Nanobody mutations against a fimbrial subunit

An arginine stood out on one strand of the target, a fimbrial subunit from Pseudomonadota, placing a positive charge in a site rich in threonines and dotted with hydrophobic side chains. All structures and binding outcomes here were predicted by computation, and none was measured.

Target sequence: MPQTANRKPQTANRKPQTANRKPQLGAVLGVLALLGPPAHAADGLITITGEITDTTCKIEGKEPPHNLLVTLPKISTSALKTAGQTAGSTLFTIKLTDCPASLSGKVSAYFEHGSTTDFDTDNLIAYTPSADVTAAAATLPASPGTVAQNVQIQIANTDGTQVKLGHPFAEQNSATFTLVNTSSSDTHKTATLRYLARYVKTGDSAISAGKVVSYVQYSIAYP

Starting nanobody: QVQLVESGGGLVQPGGSLRLSCAASGFTFSSSLMTWVRQAPGKGPEWIADIIVDGTTFRDDSTKGRFTISRDNAKNTLYLQMTSLKPEDTALYYCTAAVLGPDEPGTYKDYRGPGTQVTVSS

Computed backbone of the complex, before any changes:
């Protein structure tokens, strides 16, 4: 059994068969039942499927990766008194451009969980940075700062519902967006993905004043 | 069916004011992200401002302090109050809505209106 047996990932909702797998050469075991089962048997077989595509979009007119800086407003600590309160909602967008004309259906952002994810709250851990952050990062920093107490950064849909960052893609509640033609005369597809970033009060104790930062990697989930 | 209809444009002298309206129907206005965009002849579309469901607004820096987006959920109407108008504000102004589809849970689609012309005479 793989070392992953003691992890707590939620993988039970991986459902669909991908028809893209080549037929397996399962005829190798043509041995008659009269010979009995093989000398040993495993406890089971885990099948892992997926799909990698090159039928994809540019982001803001450029080939991925595309890194974003989202700047939340300066707010008062008094805006975040009670655990669960949010403040400073800030719209950010991910504009898909030059999608192939053959691409159709719905797209979303998959916000990839990692070291900056609080798996209990489904929010991003907020850090007090050692230096001002004024540009989009290209990689997750190894040392983003000290953990800010009683405040986190939340990603939400534009209707105010939380994107659950500690959940697998299928359970994350990330909004989907319909691909449309760029114009009546341009059948390349486009979509504008829209989300909110905001502060969220996570504990009962007071929030210290100061700058905060967090980070999340994202991928586009293609149809 | 989703419908957006802008009004309130026209000819105005520099330094003047206009209030644009966008009348909405066929969707849940109060739960939708609404946006003002403008497009001058021969130029690409230019984002002006957004307003989200809790009334929070976001504005482009170039019109900051001069243009104010607002909404009236009881009238299903979006507004753009424009002041201190300049000749470079001459454009077609239109609203957009990010509408959550009733038959596709969690899926948004963008709609726009035909726009209203604003012309600031020099």
């Amino acid at each position: 059994m793989p070392q992953t047996a003691n992890r707590k990932p939620q993988t039970a909702n991986r459902k669909p068969q991908t028809a893209n797998r080549k037929p397996q050469l399962g005829a190798v075991l043509g041995v008659l039942a009269l010979l009995g089962p093989p000398a040993h048997a495993a406890d089971g077989l885990i099948t892992i499927t997926g799909e990698i595509t090159d039928t994809t979009c540019k982001i803001e007119g450029k080939e991925p990766p595309h890194n974003l800086l989202v700047t939340l407003p300066k707010i008062s600590t008094s805006a975040l008194k009670t655990a669960g309160q949010t403040a400073g909602s800030t719209l950010f967008t991910i504009k898909l451009t030059d999608c192939p004309a053959s691409l159709s259906g719905k797209v979303s952002a998959y916000f990839e969980h990692g070291s900056t994810t609080d798996f209990d709250t489904d929010n991003l851990i907020a850090y007090t940075p050692s230096a001002d952050v004024t540009a989009a990062a290209a990689t997750l920093p190894a040392s983003p700062g000290t953990v800010a107490q009683n405040v986190q950064i939340q990603i939400a849909n534009t209707d105010g519902t939380q994107v659950k960052l500690g959940h697998p893609f299928a359970e994350q509640n990330s909004a989907t967006f319909t691909l449309v033609n760029t114009s009546s005369s341009d059948t390349h597809k486009t979509a504008t993905l829209r989300y909110l970033a905001r502060y969220v009060k996570t504990g009962d104790s007071a929030i210290s004043a100061g700058k905060v930062v967090s980070y999340v990697q994202y991928s586009i989930a293609y149809p | 069916q989703v419908q957006l209809v802008e009004s309130g444009g026209g000819l105005v002298q520099p330094g003047g004011s206009l209030r644009l309206s966008c009348a909405a129907s066929g969707f849940t206005f109060s739960s939708s992200l609404m946006t003002w965009v403008r497009q001058a002849p021969g130029k690409g579309p230019e984002w002006i401002a957004d307003i989200i469901v809790d009334g929070t607004t976001f504005r482009d820096d170039s019109t900051k302090g001069r243009f104010t987006i607002s909404r009236d959920n009881a009238k299903n109407t979006l507004y753009l109050q424009m002041t201190s108008l300049k000749p470079e504000d001459t454009a077609l102004y239109y609203c957009t809505a990010a509408v959550l589809g009733p038959d596709e849970p969690g899926t948004y689609k963008d709609y726009r209106g035909p726009g209203t012309q604003v012309t600031v005479s020099s």

Numbering is sequential along each chain, not by an antibody scheme. The nanobody's CDR1 and CDR2 lay around target L91, T158 and L196, while CDR3 ran along target T176 and reached the arginine, R194. Each design was made from and compared with the reference, meaning the best design so far, initially the starting nanobody.

Y108N, in CDR3, was predicted to bind far worse. The tyrosine had rested against target A175 and F177, with its backbone hydrogen-bonded to that of T176. With asparagine, the nanobody could not be placed reliably. A small polar side chain probably could not replace the ring on this hydrophobic patch.

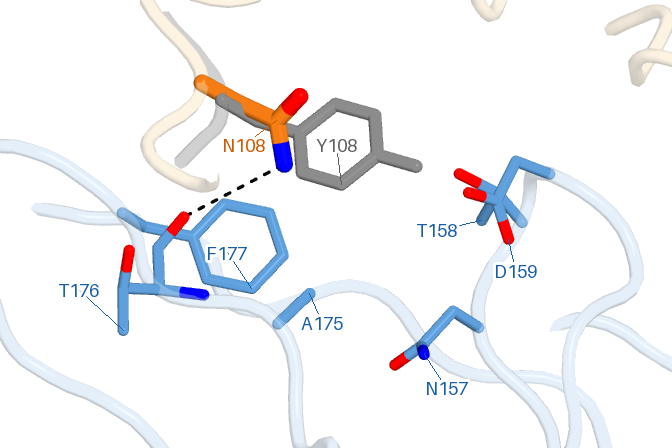
Y108N near target A175, T176 and F177, with the old side chain gray, the new one orange and target residues blue. Here and below, any dashes link polar atoms that lie close in one sampled model; only those that persist from model to model count as bonds in the text.

With Y108L, computed binding stayed about level, and the reference kept its tyrosine. Leucine gave up target A175 but retained F177 and the backbone bond to T176, apparently enough in this background.

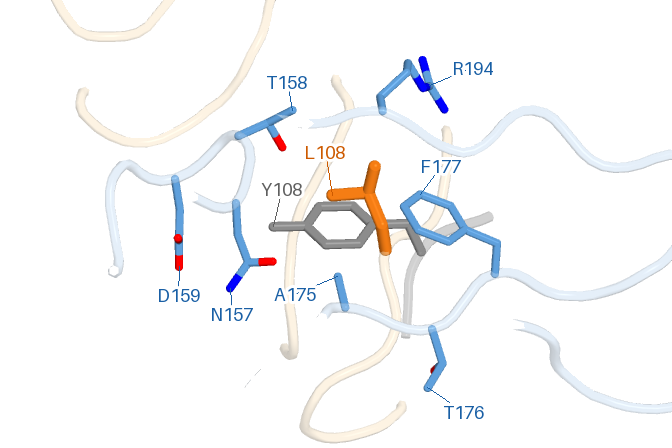
Y108L beside target A175, T176 and F177.

G106L, also in CDR3, improved the modelled interface greatly and became the reference. Glycine had offered only backbone hydrogen bonds to target T176. Leucine kept the backbone-to-backbone bond and added side-chain contact with target N157 and A175, while binder K109 now met target T178 and V180. The larger side chain plausibly filled empty space and helped seat the loop along the strand.

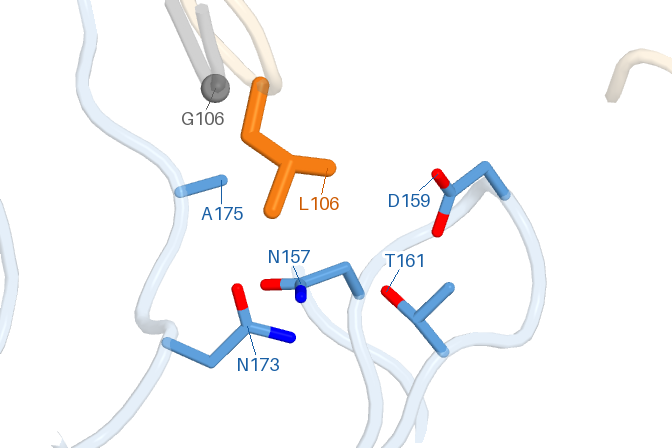
G106L among target N157, N173 and A175.

Computed binding fell sharply with Y108I. In the new reference, the tyrosine touched target A175 and F177 and paired its backbone with both T176 and T178, whereas isoleucine yielded no dependable model of the complex. Hydrophobicity alone seemed insufficient, and branching next to the backbone may have been the wrong shape here.

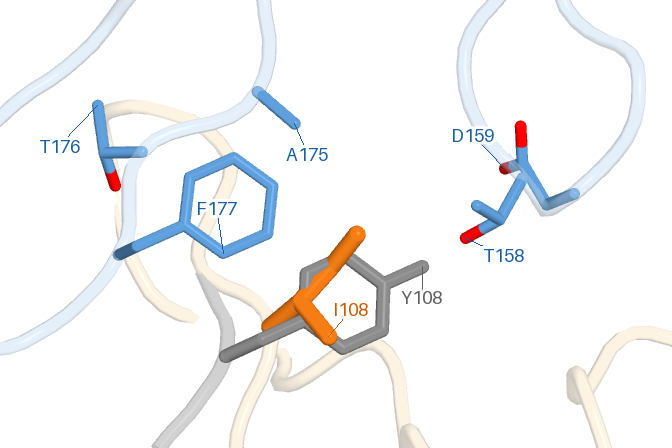
Y108I with target A175, T176 and F177.

D110N was computed to be highly unfavorable. This CDR3 aspartate had formed a salt bridge with target R194, and the asparagine design had no trustworthy bound arrangement. Since the two side chains are nearly the same size, the lost negative charge was the likely cause.

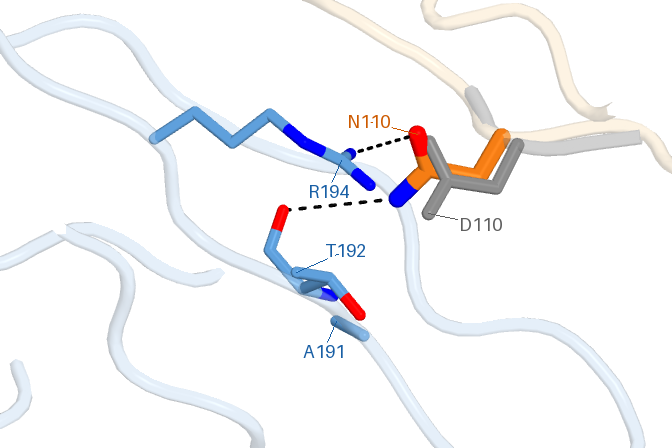
D110N near target T192 and R194.

The neighboring mutation K109Y was predicted to bind much more weakly. Lysine had lain across target T178 and V180, but tyrosine touched only T178. A flexible chain may have followed this surface better than a rigid ring could.

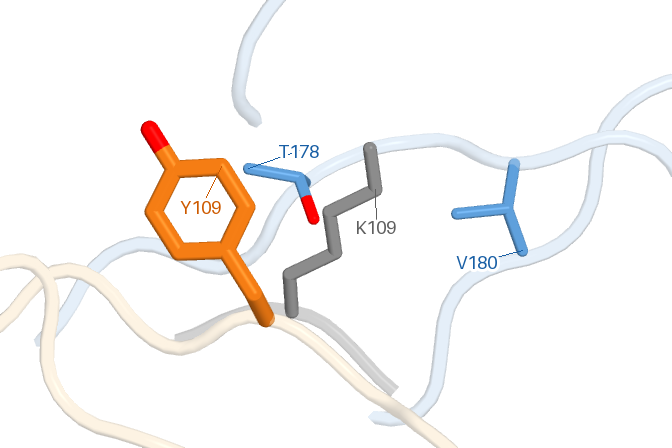
K109Y alongside target T178 and V180.

In CDR2, D50T raised computed binding and was carried forward. Both residues sat against target L91, so the contacts did not explain the gain. One possibility is that neutral threonine, with its methyl group, cost less to bury beside a leucine than a charged carboxylate did.

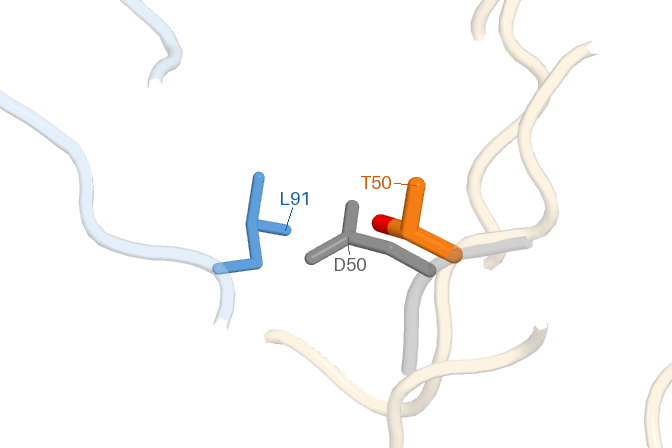
D50T next to target L91.

The modelled interface deteriorated with L106V. Valine preserved the backbone bond to target T176 and the contact with A175 but lost N157, suggesting that it was too short to span the space leucine had covered.

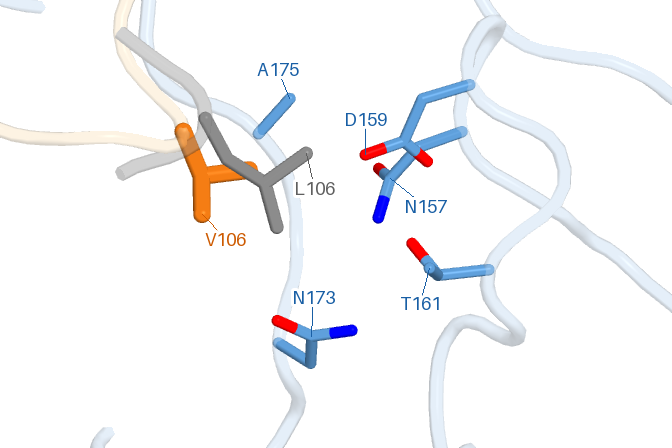
L106V near target N157, N173 and A175.

L33V, in CDR1, was predicted to bind more tightly, making the reference G106L + D50T + L33V. Leucine had contacted target T158 and R194 in the preceding reference, while valine touched only T158. Trimming the side chain may have eased crowding around the arginine that paired with binder D110, although the contacts alone did not establish this.

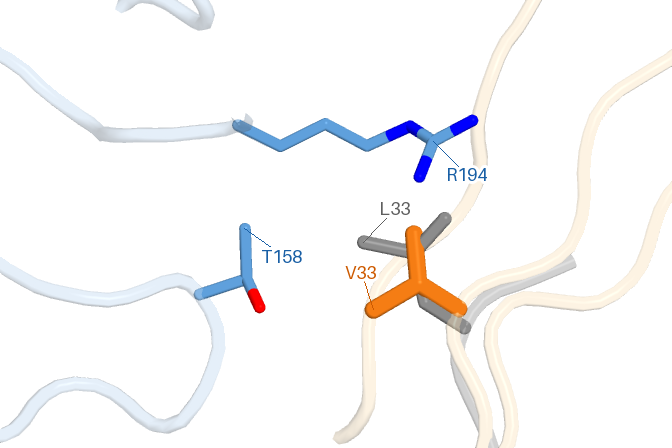
L33V with target T158 and R194.

F58Y, in CDR2, made no real difference to predicted binding and was not kept. Either ring covered target S89, T90, L91 and L196, and tyrosine added a hydrogen bond to S89. That bond may only have repaid the cost of taking polar groups away from water.

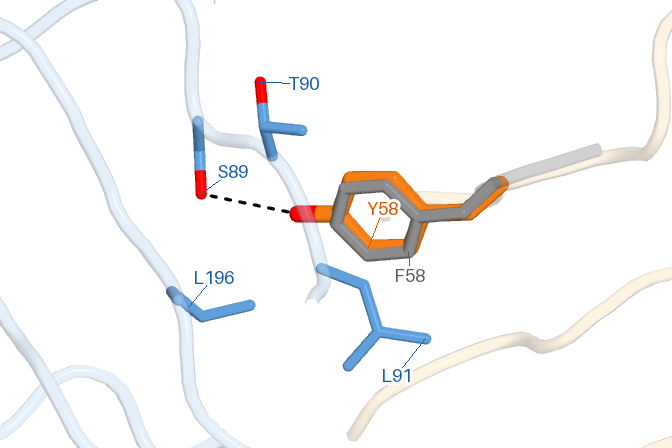
F58Y against target S89, T90, L91 and L196.

K109R left the modelled interface about as good as before, so lysine stayed. Arginine made the same contacts with target T178 and V180, consistent with this surface accepting either long, flexible, positively charged side chain.

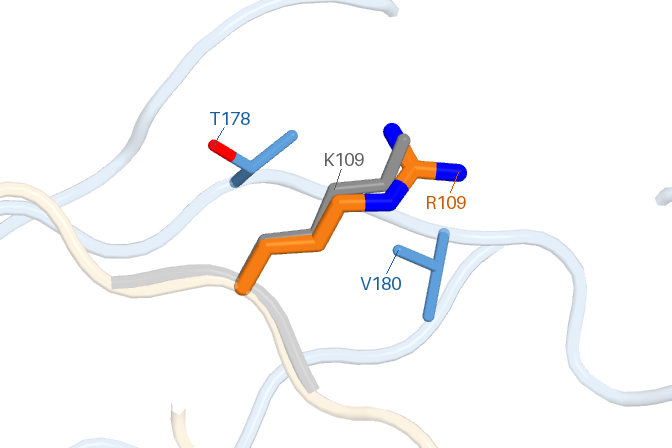
K109R beside target T178 and V180.

L106V, repeated with binder V33 now present, was again predicted to bind worse. This time valine lost both target N157 and A175, leaving just the backbone bond to T176. Insufficient reach remained the simplest reading.

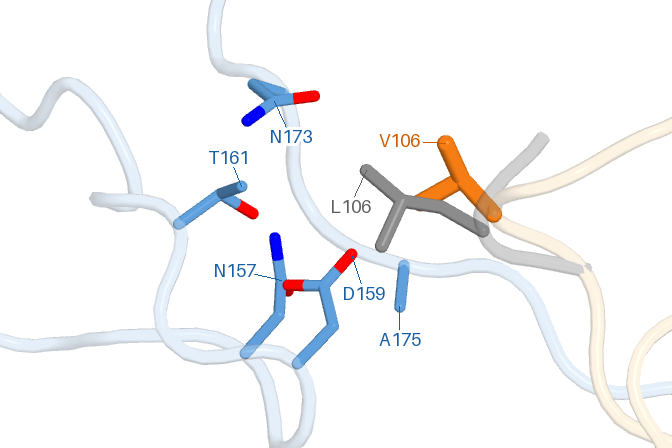
L106V in the V33 background, with target N157, N173 and A175.

Computed binding went down with L106F. Phenylalanine kept target A175 and the backbone pairing with T176, and even gained a further hydrogen bond to that threonine. However, it lost target N157, and binder I52 came away from target L196. The bulky ring may have shifted the nanobody enough to disturb CDR2.

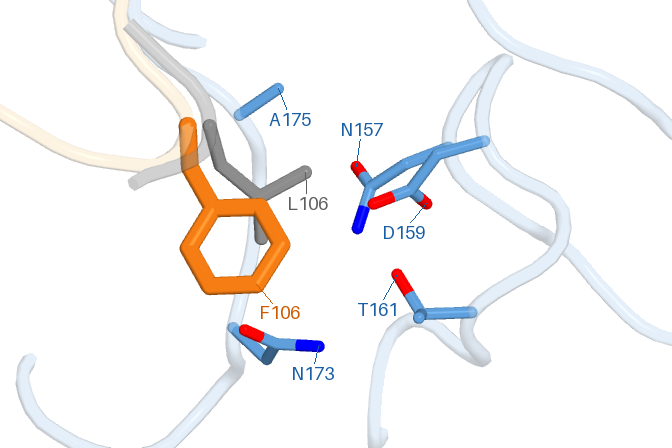
L106F among target N157, N173 and A175.

F58M was computed to be unfavorable. Methionine held on to target T90 and L91 but no longer reached S89 or L196. A narrow chain apparently could not cover as much of this patch as a broad aromatic ring.

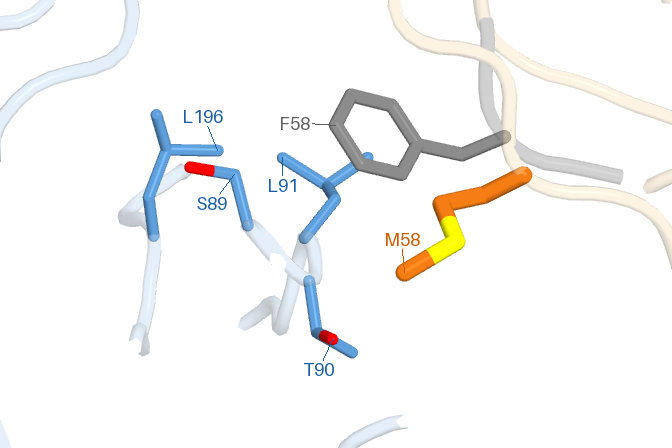
F58M near target S89, T90, L91 and L196.

Y108D caused the modelled interface to deteriorate severely. Tyrosine's contacts with target A175 and F177 and its backbone bonds to T176 and T178 gave way to a complex that could not be modelled with confidence. Aspartate probably suffered from being both small and charged beside a hydrophobic surface.

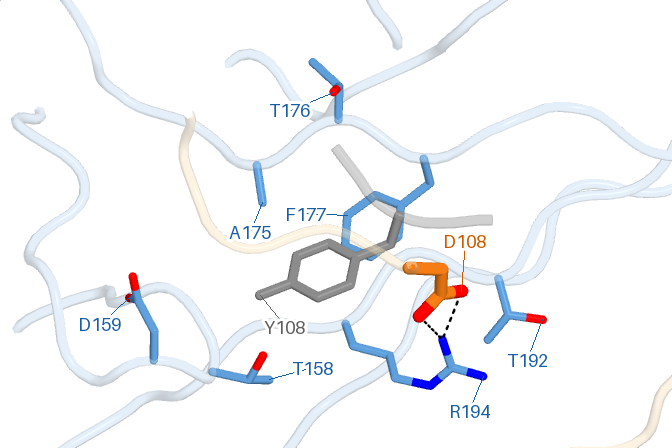
Y108D with target D159, A175, T176 and F177.

The D110Y design was predicted to bind far more weakly. Tyrosine could not reproduce the aspartate's salt bridge to target R194, and no reliable placement emerged. Together with D110N, this pointed to a need for charge, since a small and a large neutral residue fared alike.

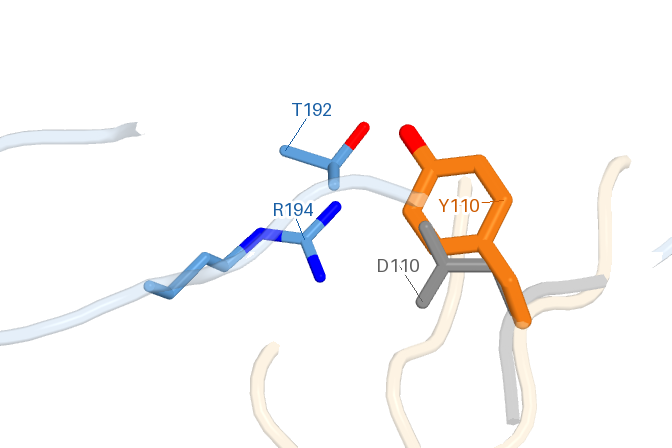
D110Y laid onto the earlier design's pose, near target T192 and R194.

Y108L, now made on G106L + D50T + L33V, lowered computed binding steeply. Leucine kept target F177 and the backbone bonds to T176 and T178 while losing A175. The same loss had been tolerated in the starting nanobody, so these contacts did not explain the difference. The intervening mutations may have made the loop's fit more dependent on the ring, but none could be singled out.

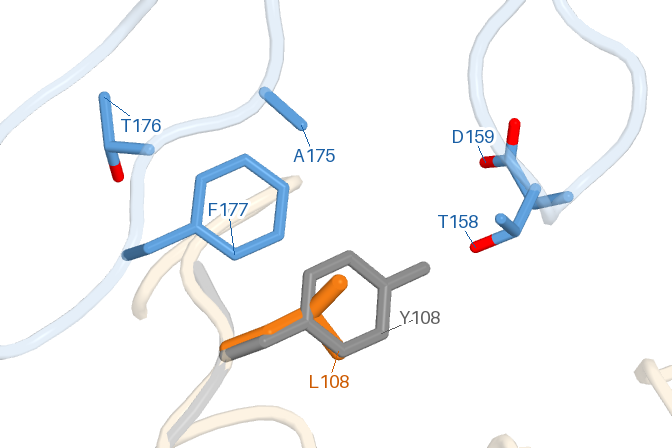
Y108L in the G106L + D50T + L33V background, beside target A175, T176 and F177.

The best design overall was G106L + D50T + L33V, which had a confidently modelled interface and was predicted to bind far better than the start.

Final sequence: QVQLVESGGGLVQPGGSLRLSCAASGFTFSSSVMTWVRQAPGKGPEWIATIIVDGTTFRDDSTKGRFTISRDNAKNTLYLQMTSLKPEDTALYYCTAAVLGPDEPLTYKDYRGPGTQVTVSS

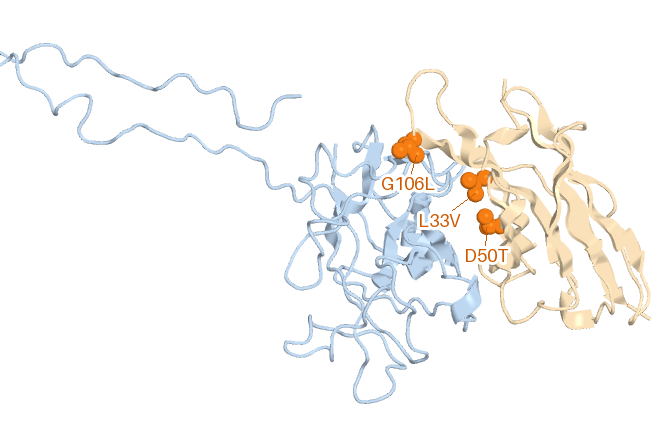
The whole final complex, with the target pale blue, the binder pale orange and the side chains that differ from the start as orange spheres.

For this target, the predictions favored a CDR3 whose backbone paired with target T176 and T178, supported by well-fitted side chains. On the binder, that meant leucine at 106 to span target N157 and A175, tyrosine at 108 against A175 and F177, lysine or arginine at 109 across T178 and V180, and aspartate at 110 facing R194. Binder E104 also formed a salt bridge with target K106, and binder T107 hydrogen-bonded to target T176, though neither was varied. Outside CDR3, the models preferred a compact valine at 33 by target T158, a neutral threonine at 50 by L91, and phenylalanine or tyrosine at 58 over the patch around L91 and L196.

The predictions argued against removing the charge at binder position 110, putting tyrosine at 109, replacing the ring at 58 with methionine, or using glycine, valine or phenylalanine at 106. At 108 they disfavored small polar residues and isoleucine, and tolerated leucine only in the starting background, so a substitution that looks neutral there is worth rechecking once other positions have changed.